# Side-chain replacements in a nanobody against an R3H domain-containing protein

The target was an R3H domain-containing protein from Acidobacteriota.

Target sequence: MSNAKKYTVEAYGPRIEQFLGDLVAKAGLELGFTVTPGVSLHPEIENPELMVKFTGKDIDMLLENRAELMLALEHLTLELLRVPSEEHSLVCFDANDYRLLRMEELRLSALAAAERVKKTGEPFRFSPMTSRERRIVHMALRGETELTSESFGTGPTRQVVIYLAGQPKPNIPLLPAPPPRRPFGAPPTERSRDERGDRDRRDRGPRRGPRPRRDE

Starting nanobody, numbered sequentially along the chain: EVQLVESGGGLVQAGGSLRLFCAASGFIFDLYNMAWLRQAPGKRREWVADIRIDGSTNYADSVKDRFTISRDNAKNTVSLQMNSLKPEDTAIYFCARRLNIAIPLTPGNLWLLTYWGQGTQVTVSS

A model of the two together, with the target as the first chain:
Amino acid sequence: MSNAKKYTVEAYGPRIEQFLGDLVAKAGLELGFTVTPGVSLHPEIENPELMVKFTGKDIDMLLENRAELMLALEHLTLELLRVPSEEHSLVCFDANDYRLLRMEELRLSALAAAERVKKTGEPFRFSPMTSRERRIVHMALRGETELTSESFGTGPTRQVVIYLAGQPKPNIPLLPAPPPRRPFGAPPTERSRDERGDRDRRDRGPRRGPRPRRDE
Amino acid sequence: EVQLVESGGGLVQAGGSLRLFCAASGFIFDLYNMAWLRQAPGKRREWVADIRIDGSTNYADSVKDRFTISRDNAKNTVSLQMNSLKPEDTAIYFCARRLNIAIPLTPGNLWLLTYWGQGTQVTVSS
């Protein structure tokens, strides 16, 4: 007895191909893609039923800035397909094994941060990251009985903090909303990354105040 | 939070020198290869140099023998010494971080650079 997959190439492939094909062509991007059944290499993290894999000259634009464009295309496609938010991990986009490489980066960072917290006693705060990325960090730390890992904040500001078990919960200031992203491929603007670092209530002032970290 | 803050840019005459600095925070610096990128007006970002955690370095052909990348793990800094500057070196220079993996940086795989800073302007006048 097996569970039938909801997101199949037969049921969803033509719609994905039409939407992405039209979008890629109109944007002038030199990208191809294929829609294939999902492969669950790390079932503790995700079990995709459907994968969209990109190829072409513009892969570097797609994957730049932690795959910002690829993740945007993924989100738009999921909205087109009316995929409920709790099922978003069942339809995944990838190129050049980015998802695997990002997972390994996060695992190494989590383990190194864990050792630093155990050695120093000081909490470590990762930059805001996606829910998939936060899950990767939590799963990497699941055997660390000396530590507590918790997610703080909401939406785009949600971040993981690790600290010694048995210590009081750290005082975690809320991060300001991130600044508007510049269009992909556009030259940098003066209001780019600095605005996301210093709290929005006072964000028109100098870049003083605490600089929230943006990583891991 | 990852922060990469570049400094040391400015206006310099052709043939001159500048030294750029990058202050890194919010991550375990010793675990990451670091790189410098640049972006000239109207052009895509391009790789300039990288330095791995073991100290080994690699350079784009256009800057080889003129630029030197170095790192100081005690201070969490990366530096780029730029000599014999040309007007073609005019760009915003960015410090960037990547994970320590075996794949060398090339112009075609800059997506391995997961974070970079705001940049510092370098202008080389003729």

All structures and binding changes described here were computed predictions, not measurements.

## L to N at position 99, W to T at position 111, Y to N at position 115

Once these CDR3 replacements entered the starting design, the first reference, the predicted interaction weakened greatly. The binder's W111 had rested against target D60, L63, N96, Y98 and L101, while its L99 and Y115 met target E105 and R66, respectively. Smaller polar groups probably could not cover this surface, and no reliable pose emerged.

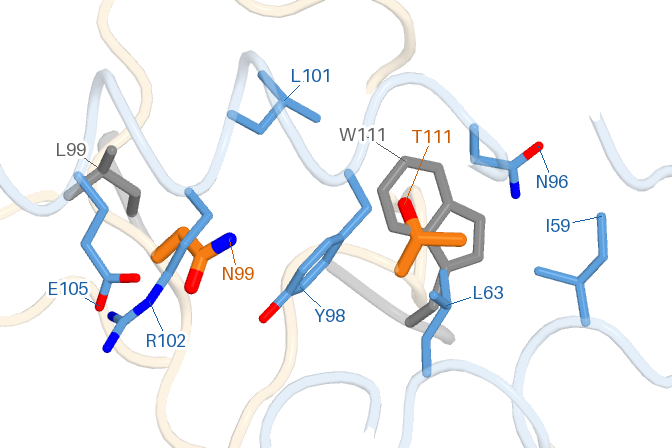
W to T at position 111 and L to N at position 99 near target Y98, L101 and E105, with old side chains gray, new ones orange and target residues blue. Each close-up shows one of several predicted models, with close polar atoms joined by dashes; the text goes by what most predictions agree on, which may be fewer bonds.

## G to R at position 26, P to D at position 107

With both charges installed, the nanobody was predicted to be an inferior binder. G26 in CDR1 had only grazed target F124, and P107 in CDR3 target D60. Such marginal contacts did not explain the decline, and the new pose was uncertain.

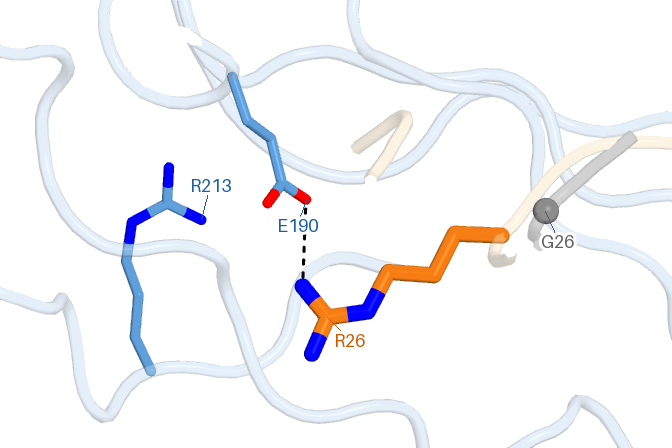
G to R at position 26, with target E190 and R213.

## G to A at position 26, I to T at position 28, R to T at position 97

This variant was expected to lose affinity. In CDR1, I28 had nestled against target A112, R116 and F124; in CDR3, R97 had formed a salt bridge with target E105. Threonine offers less hydrocarbon and no charge, so either loss might have mattered, though no dependable pose confirmed it.

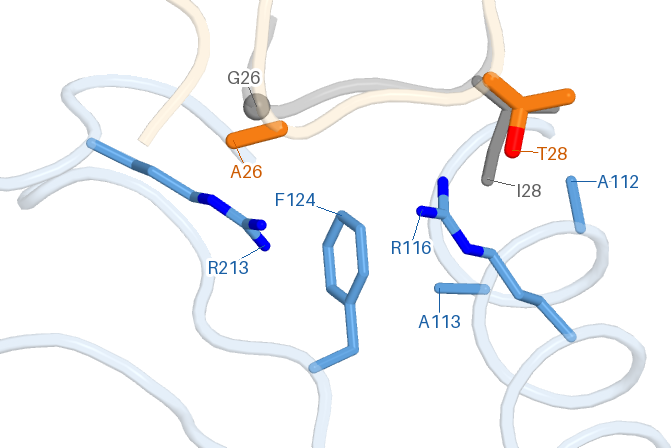
I to T at position 28 and G to A at position 26, overlaid on the reference pose near target A112, R116 and F124.

## Y to N at position 32, R to G at position 97, L to S at position 99

Swapped into the reference, these replacements impaired modelled binding. All three original side chains had engaged target E105, and Y32 in CDR1 had also hydrogen-bonded to target S109. Shortening them probably loosened the hold on that helix, leaving the placement uncertain.

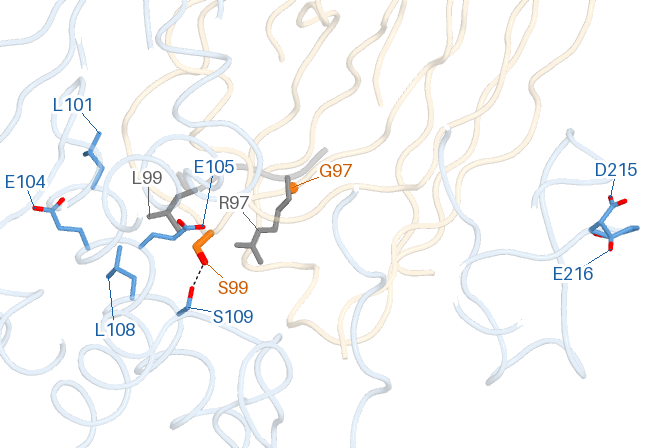
L to S at position 99 and R to G at position 97, with target L101, E105 and S109.

## Y to T at position 32, W to N at position 111, T to D at position 114

The computed interaction with this variant suffered severely, and no convincing arrangement was found. Losing two interfacial aromatic side chains was a plausible cause. T114 in CDR3 had hydrogen-bonded to target R66 through its backbone, which aspartate could in principle also do.

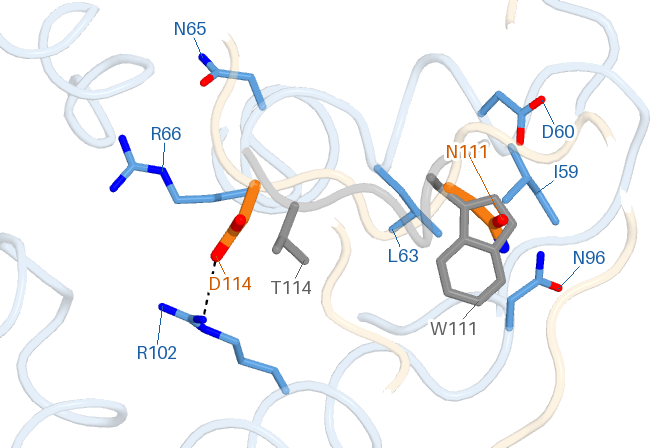
W to N at position 111 and T to D at position 114, with target L63, R66 and N96.

## D to S at position 30, Y to R at position 32, T to D at position 114

This combination seemed to hurt predicted binding badly. D30 in CDR1 had lacked a steady partner, so suspicion fell on the other replacements, at positions that had met target E105, S109 and R66. The variant could not be placed reliably.

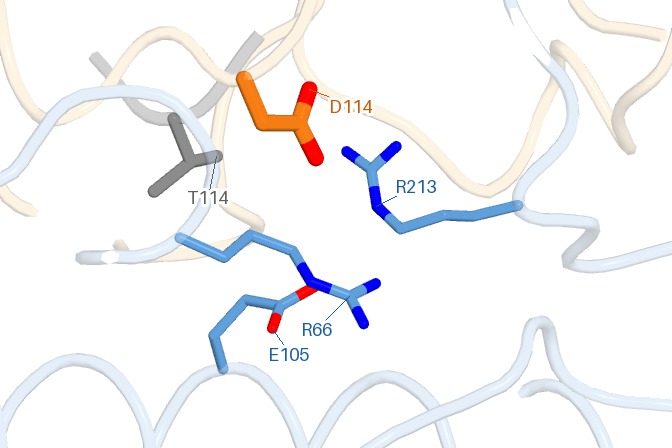
T to D at position 114, with target R66 and E105.

## L to E at position 31, L to T at position 112, Y to H at position 115

Once these replacements were introduced, the modelled interaction weakened sharply. L31 in CDR1 had leaned on target A112; in CDR3, L112 had brushed target L101 and Y115 had lain against target R66. A charge beside alanine or a smaller ring beside arginine might have been costly, but the geometry was unresolved.

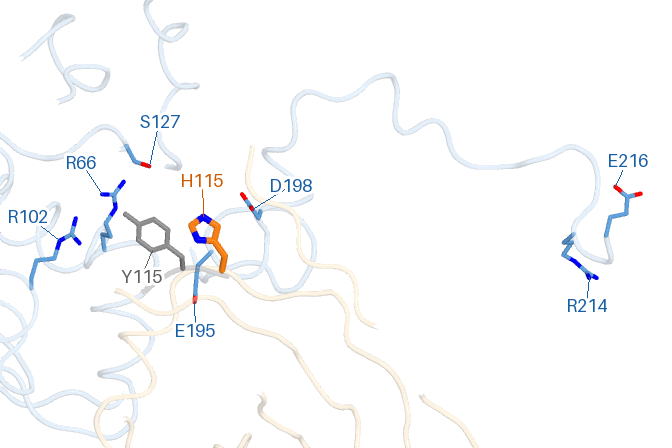
Y to H at position 115, with target R66, R102 and S127.

## Y to R at position 32, T to D at position 114

With just this pair installed, the nanobody was predicted to be a far inferior binder, again without a trustworthy pose. The earlier collapse therefore had not required serine at binder position 30. Losing the tyrosine's contacts with target E105 and S109 was a possible cause, although neither replacement was isolated.

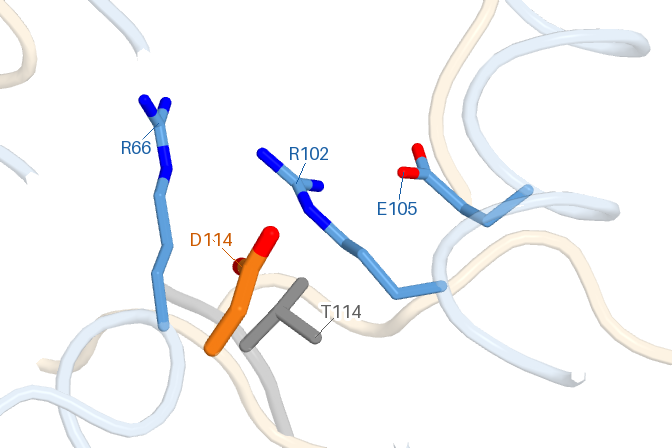
T to D at position 114, with target R66, R102 and E105.

## G to D at position 26, Y to S at position 32, L to H at position 99

This variant was expected to lose affinity, and its pose remained in doubt. Binder Y32 and L99 had both lain against target E105. Serine lacks tyrosine's reach and histidine is more polar than leucine, which may have eroded that shared contact.

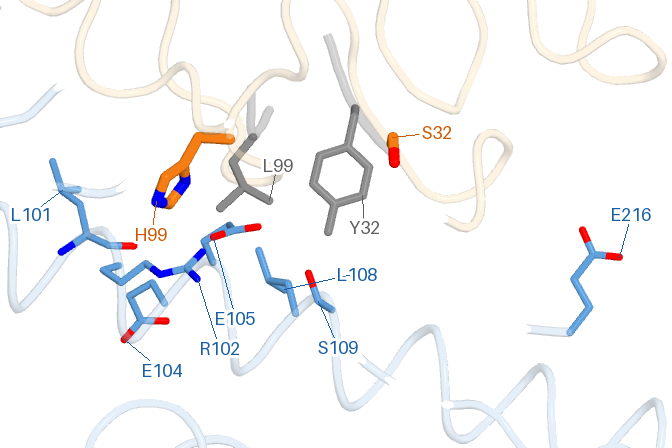
L to H at position 99 and Y to S at position 32, with target L101, E105 and S109.

## N to F at position 100, T to D at position 114

Swapped into the starting design, this pair boosted predicted binding, and the variant became the reference. In CDR3, N100 had made no steady contact, whereas F100 settled against target L108, plausibly burying nonpolar surface. Binder D114 kept the backbone bond to target R66 despite lying near the like-charged target E105.

The pose shifted, adding a salt bridge from binder E1 to target R125 and a hydrogen bond from binder Y32 to target E105. Tolerance of D114 here suggested that replacing Y32 had driven the loss when those two changes were paired.

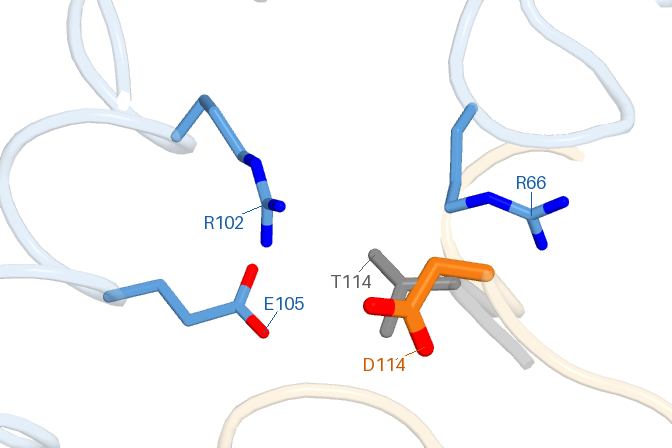
T to D at position 114, beside target R66, R102 and E105.

## L to F at position 99, L to V at position 110, L to V at position 112

The computed interaction with this variant suffered. Binder F99 reached target Y98 and R102 as well as E105, while the valines gave up glancing contacts with target D60 and L101. As the nanobody moved, its F100 exchanged target L108 for L101, and its E1 and R97 lost their salt bridges. That rearrangement may have outweighed the new ring's broader packing.

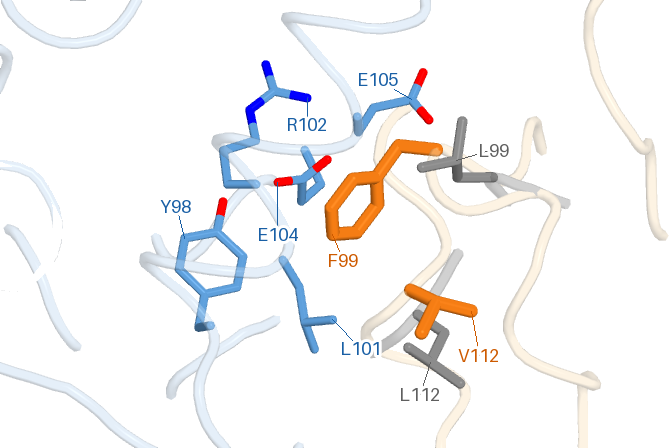
L to F at position 99 and L to V at position 112, with target Y98, L101, R102 and E105.

## Y to R at position 32, F to S at position 100, N to Q at position 109

These replacements seemed to hurt modelled binding. Binder R32 formed a salt bridge with target E105 in place of the tyrosine's hydrogen bond, and binder Q109, like the asparagine, merely skimmed target D60. In the altered pose, binder S100 had no lasting contact with target L108, and binder E1 lost its bridge to target R125. The new charge pairing apparently could not compensate for two missing rings.

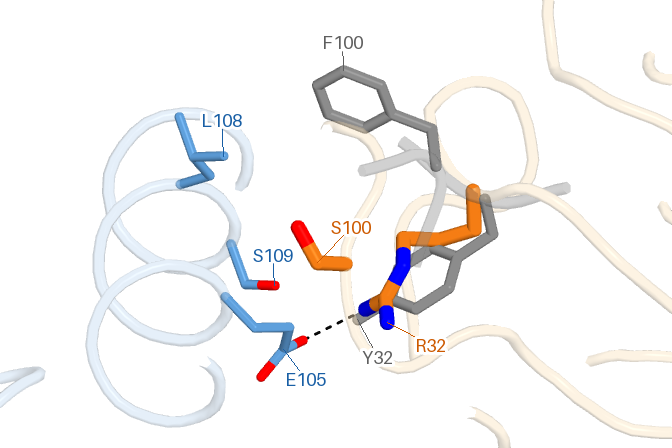
Y to R at position 32 and F to S at position 100, with target E105, L108 and S109.

## L to M at position 99, I to P at position 101, P to D at position 107

Once these CDR3 replacements were introduced, the predicted interaction strengthened, and all three passed into the reference. Binder M99 preserved the contact with target E105. Binder P101 abandoned the isoleucine's packing against target E104 and L108, and binder D107 had no stable partner.

The pose changed, costing the bridge to target R125 but moving binder F100 from target L108 onto L101 and R102. Flexible methionine and backbone-restricting proline may have helped seat the ring there, although their contributions could not be separated.

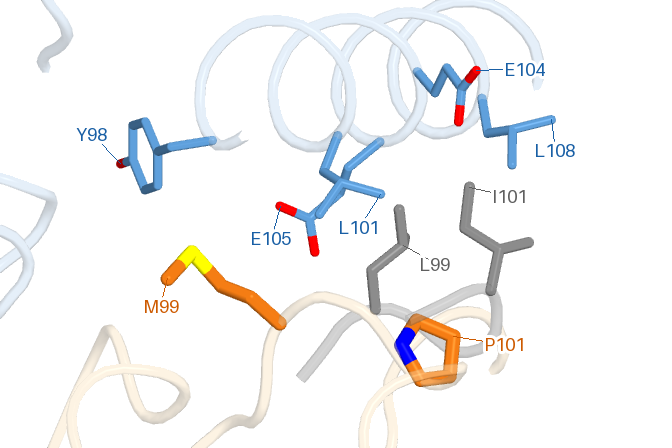
L to M at position 99 and I to P at position 101, with target Y98, E104, E105 and L108.

## M to L at position 99, F to N at position 100, D to G at position 114

With these replacements installed, the nanobody was predicted to be a much poorer binder. Although it shifted, its L99 still met target E105, and its G114 retained the backbone bond to target R66 without the aspartate's packing. Binder N100 made none of the phenylalanine's contacts with target Y98, L101 and R102. Uncovering that patch was the likeliest cause, though glycine's flexibility might have contributed.

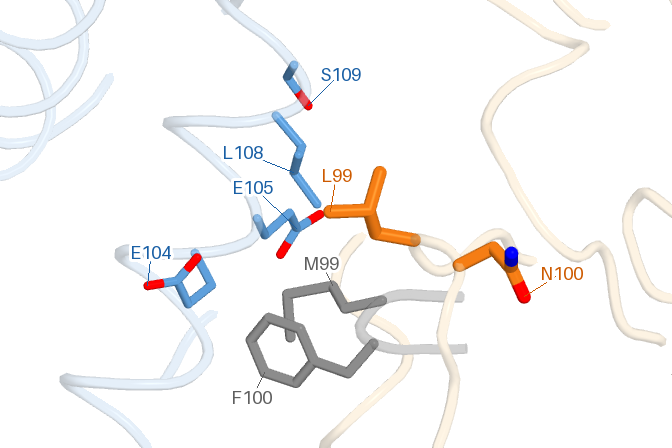
M to L at position 99 and F to N at position 100, with the reference binder overlaid on the new pose near target E104, E105 and L108.

## D to S at position 30, R to S at position 52, R to Q at position 98

This variant was expected to gain affinity and became the reference. None of these binder positions, one in each CDR, touched the target consistently before or after. The pose shifted and binder L31 moved from target A112 to S109, but the contacts did not explain the gain. Removing three charged groups may have acted indirectly on the loops.

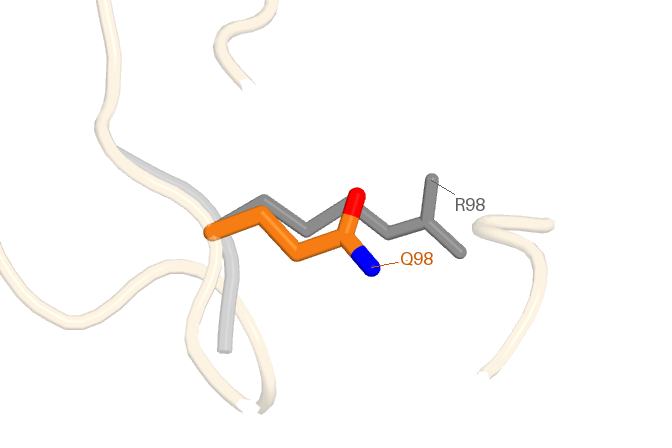
R to Q at position 98, with the reference binder overlaid on the new pose and no target residue near enough to draw.

## I to Q at position 28, W to N at position 111, Y to D at position 115

Swapped into the reference, these replacements severely impaired computed binding and left no credible pose. Binder I28 had covered target A112, A113, R116 and F124; binder W111 had spanned target D60, L63, E64, N96 and Y98; and binder Y115 had rested on target R66. Polar substitutes probably stripped away too much packing, even with an aspartate that might have paired with the arginine.

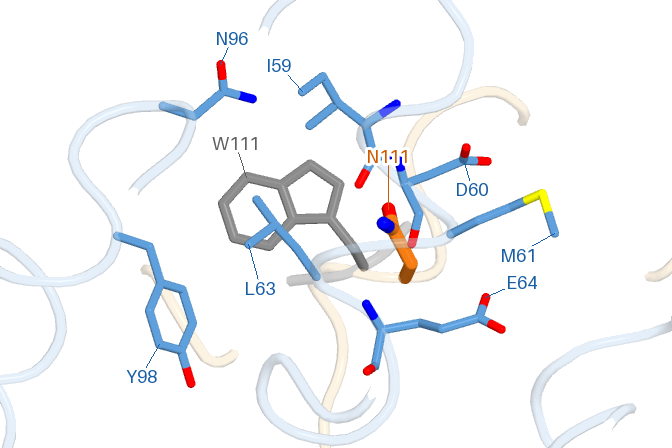
W to N at position 111, overlaid on the reference pose near target D60, L63, N96 and Y98.

## G to A at position 26, I to L at position 28, M to V at position 99

The predicted interaction with this variant suffered. Binder L28 kept the isoleucine's partners, while binder A26 lost faint contacts with target F124 and R125. The shorter binder V99 still met target E105 but no longer reached Y98, and in the shifted pose binder L31 left target S109. Lost reach at position 99 was one plausible cause.

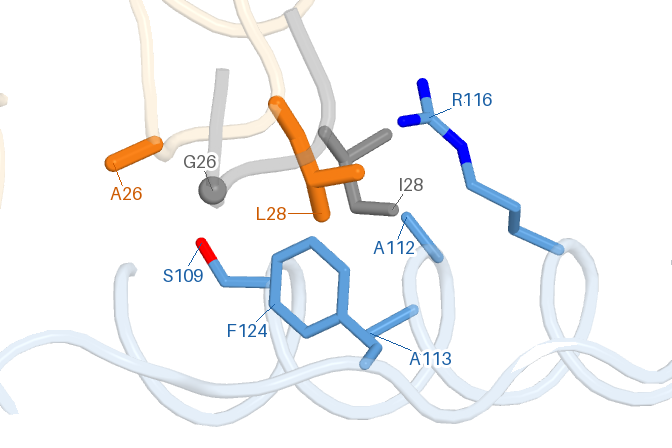
I to L at position 28 and G to A at position 26, with target A112, A113, R116 and F124.

## The resulting design and the target's preferences

The best design carried D to S at position 30, R to S at 52, R to Q at 98, L to M at 99, N to F at 100, I to P at 101, P to D at 107 and T to D at 114. It was predicted to bind far better than the starting nanobody, through a confidently modelled interface.

Final sequence: EVQLVESGGGLVQAGGSLRLFCAASGFIFSLYNMAWLRQAPGKRREWVADISIDGSTNYADSVKDRFTISRDNAKNTVSLQMNSLKPEDTAIYFCARQMFPAIPLTDGNLWLLDYWGQGTQVTVSS

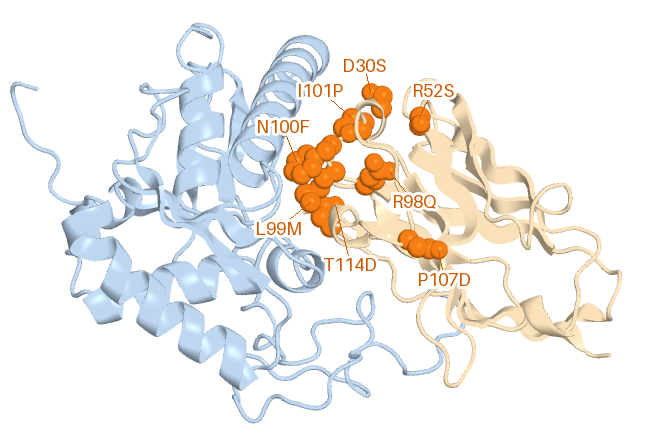
The final complex, with the target pale blue, the binder pale orange and side chains that differ from the start as orange spheres.

The predictions favored large aromatic side chains in CDR3: W111 against target D60, L63, E64, N96 and Y98, F100 against target Y98, L101, R102 and E105, and Y115 against target R66. Around target E105, they favored a hydrogen-bonding tyrosine at binder position 32, a salt-bridging arginine at 97 and a long, flexible methionine at 99. Nonpolar binder I28 and L31 covered the target helix from S109 to R116, while binder V2 and D114 supplied backbone hydrogen bonds to target S127 and R66, respectively.

The changes to avoid were smaller or more polar side chains at these packing positions, loss of binder R97, and exchange of binder Y32 for a charge. Variants with phenylalanine or valine at binder position 99 also fared worse in the predictions. Because every variant combined replacements, each single-position preference remained an inference.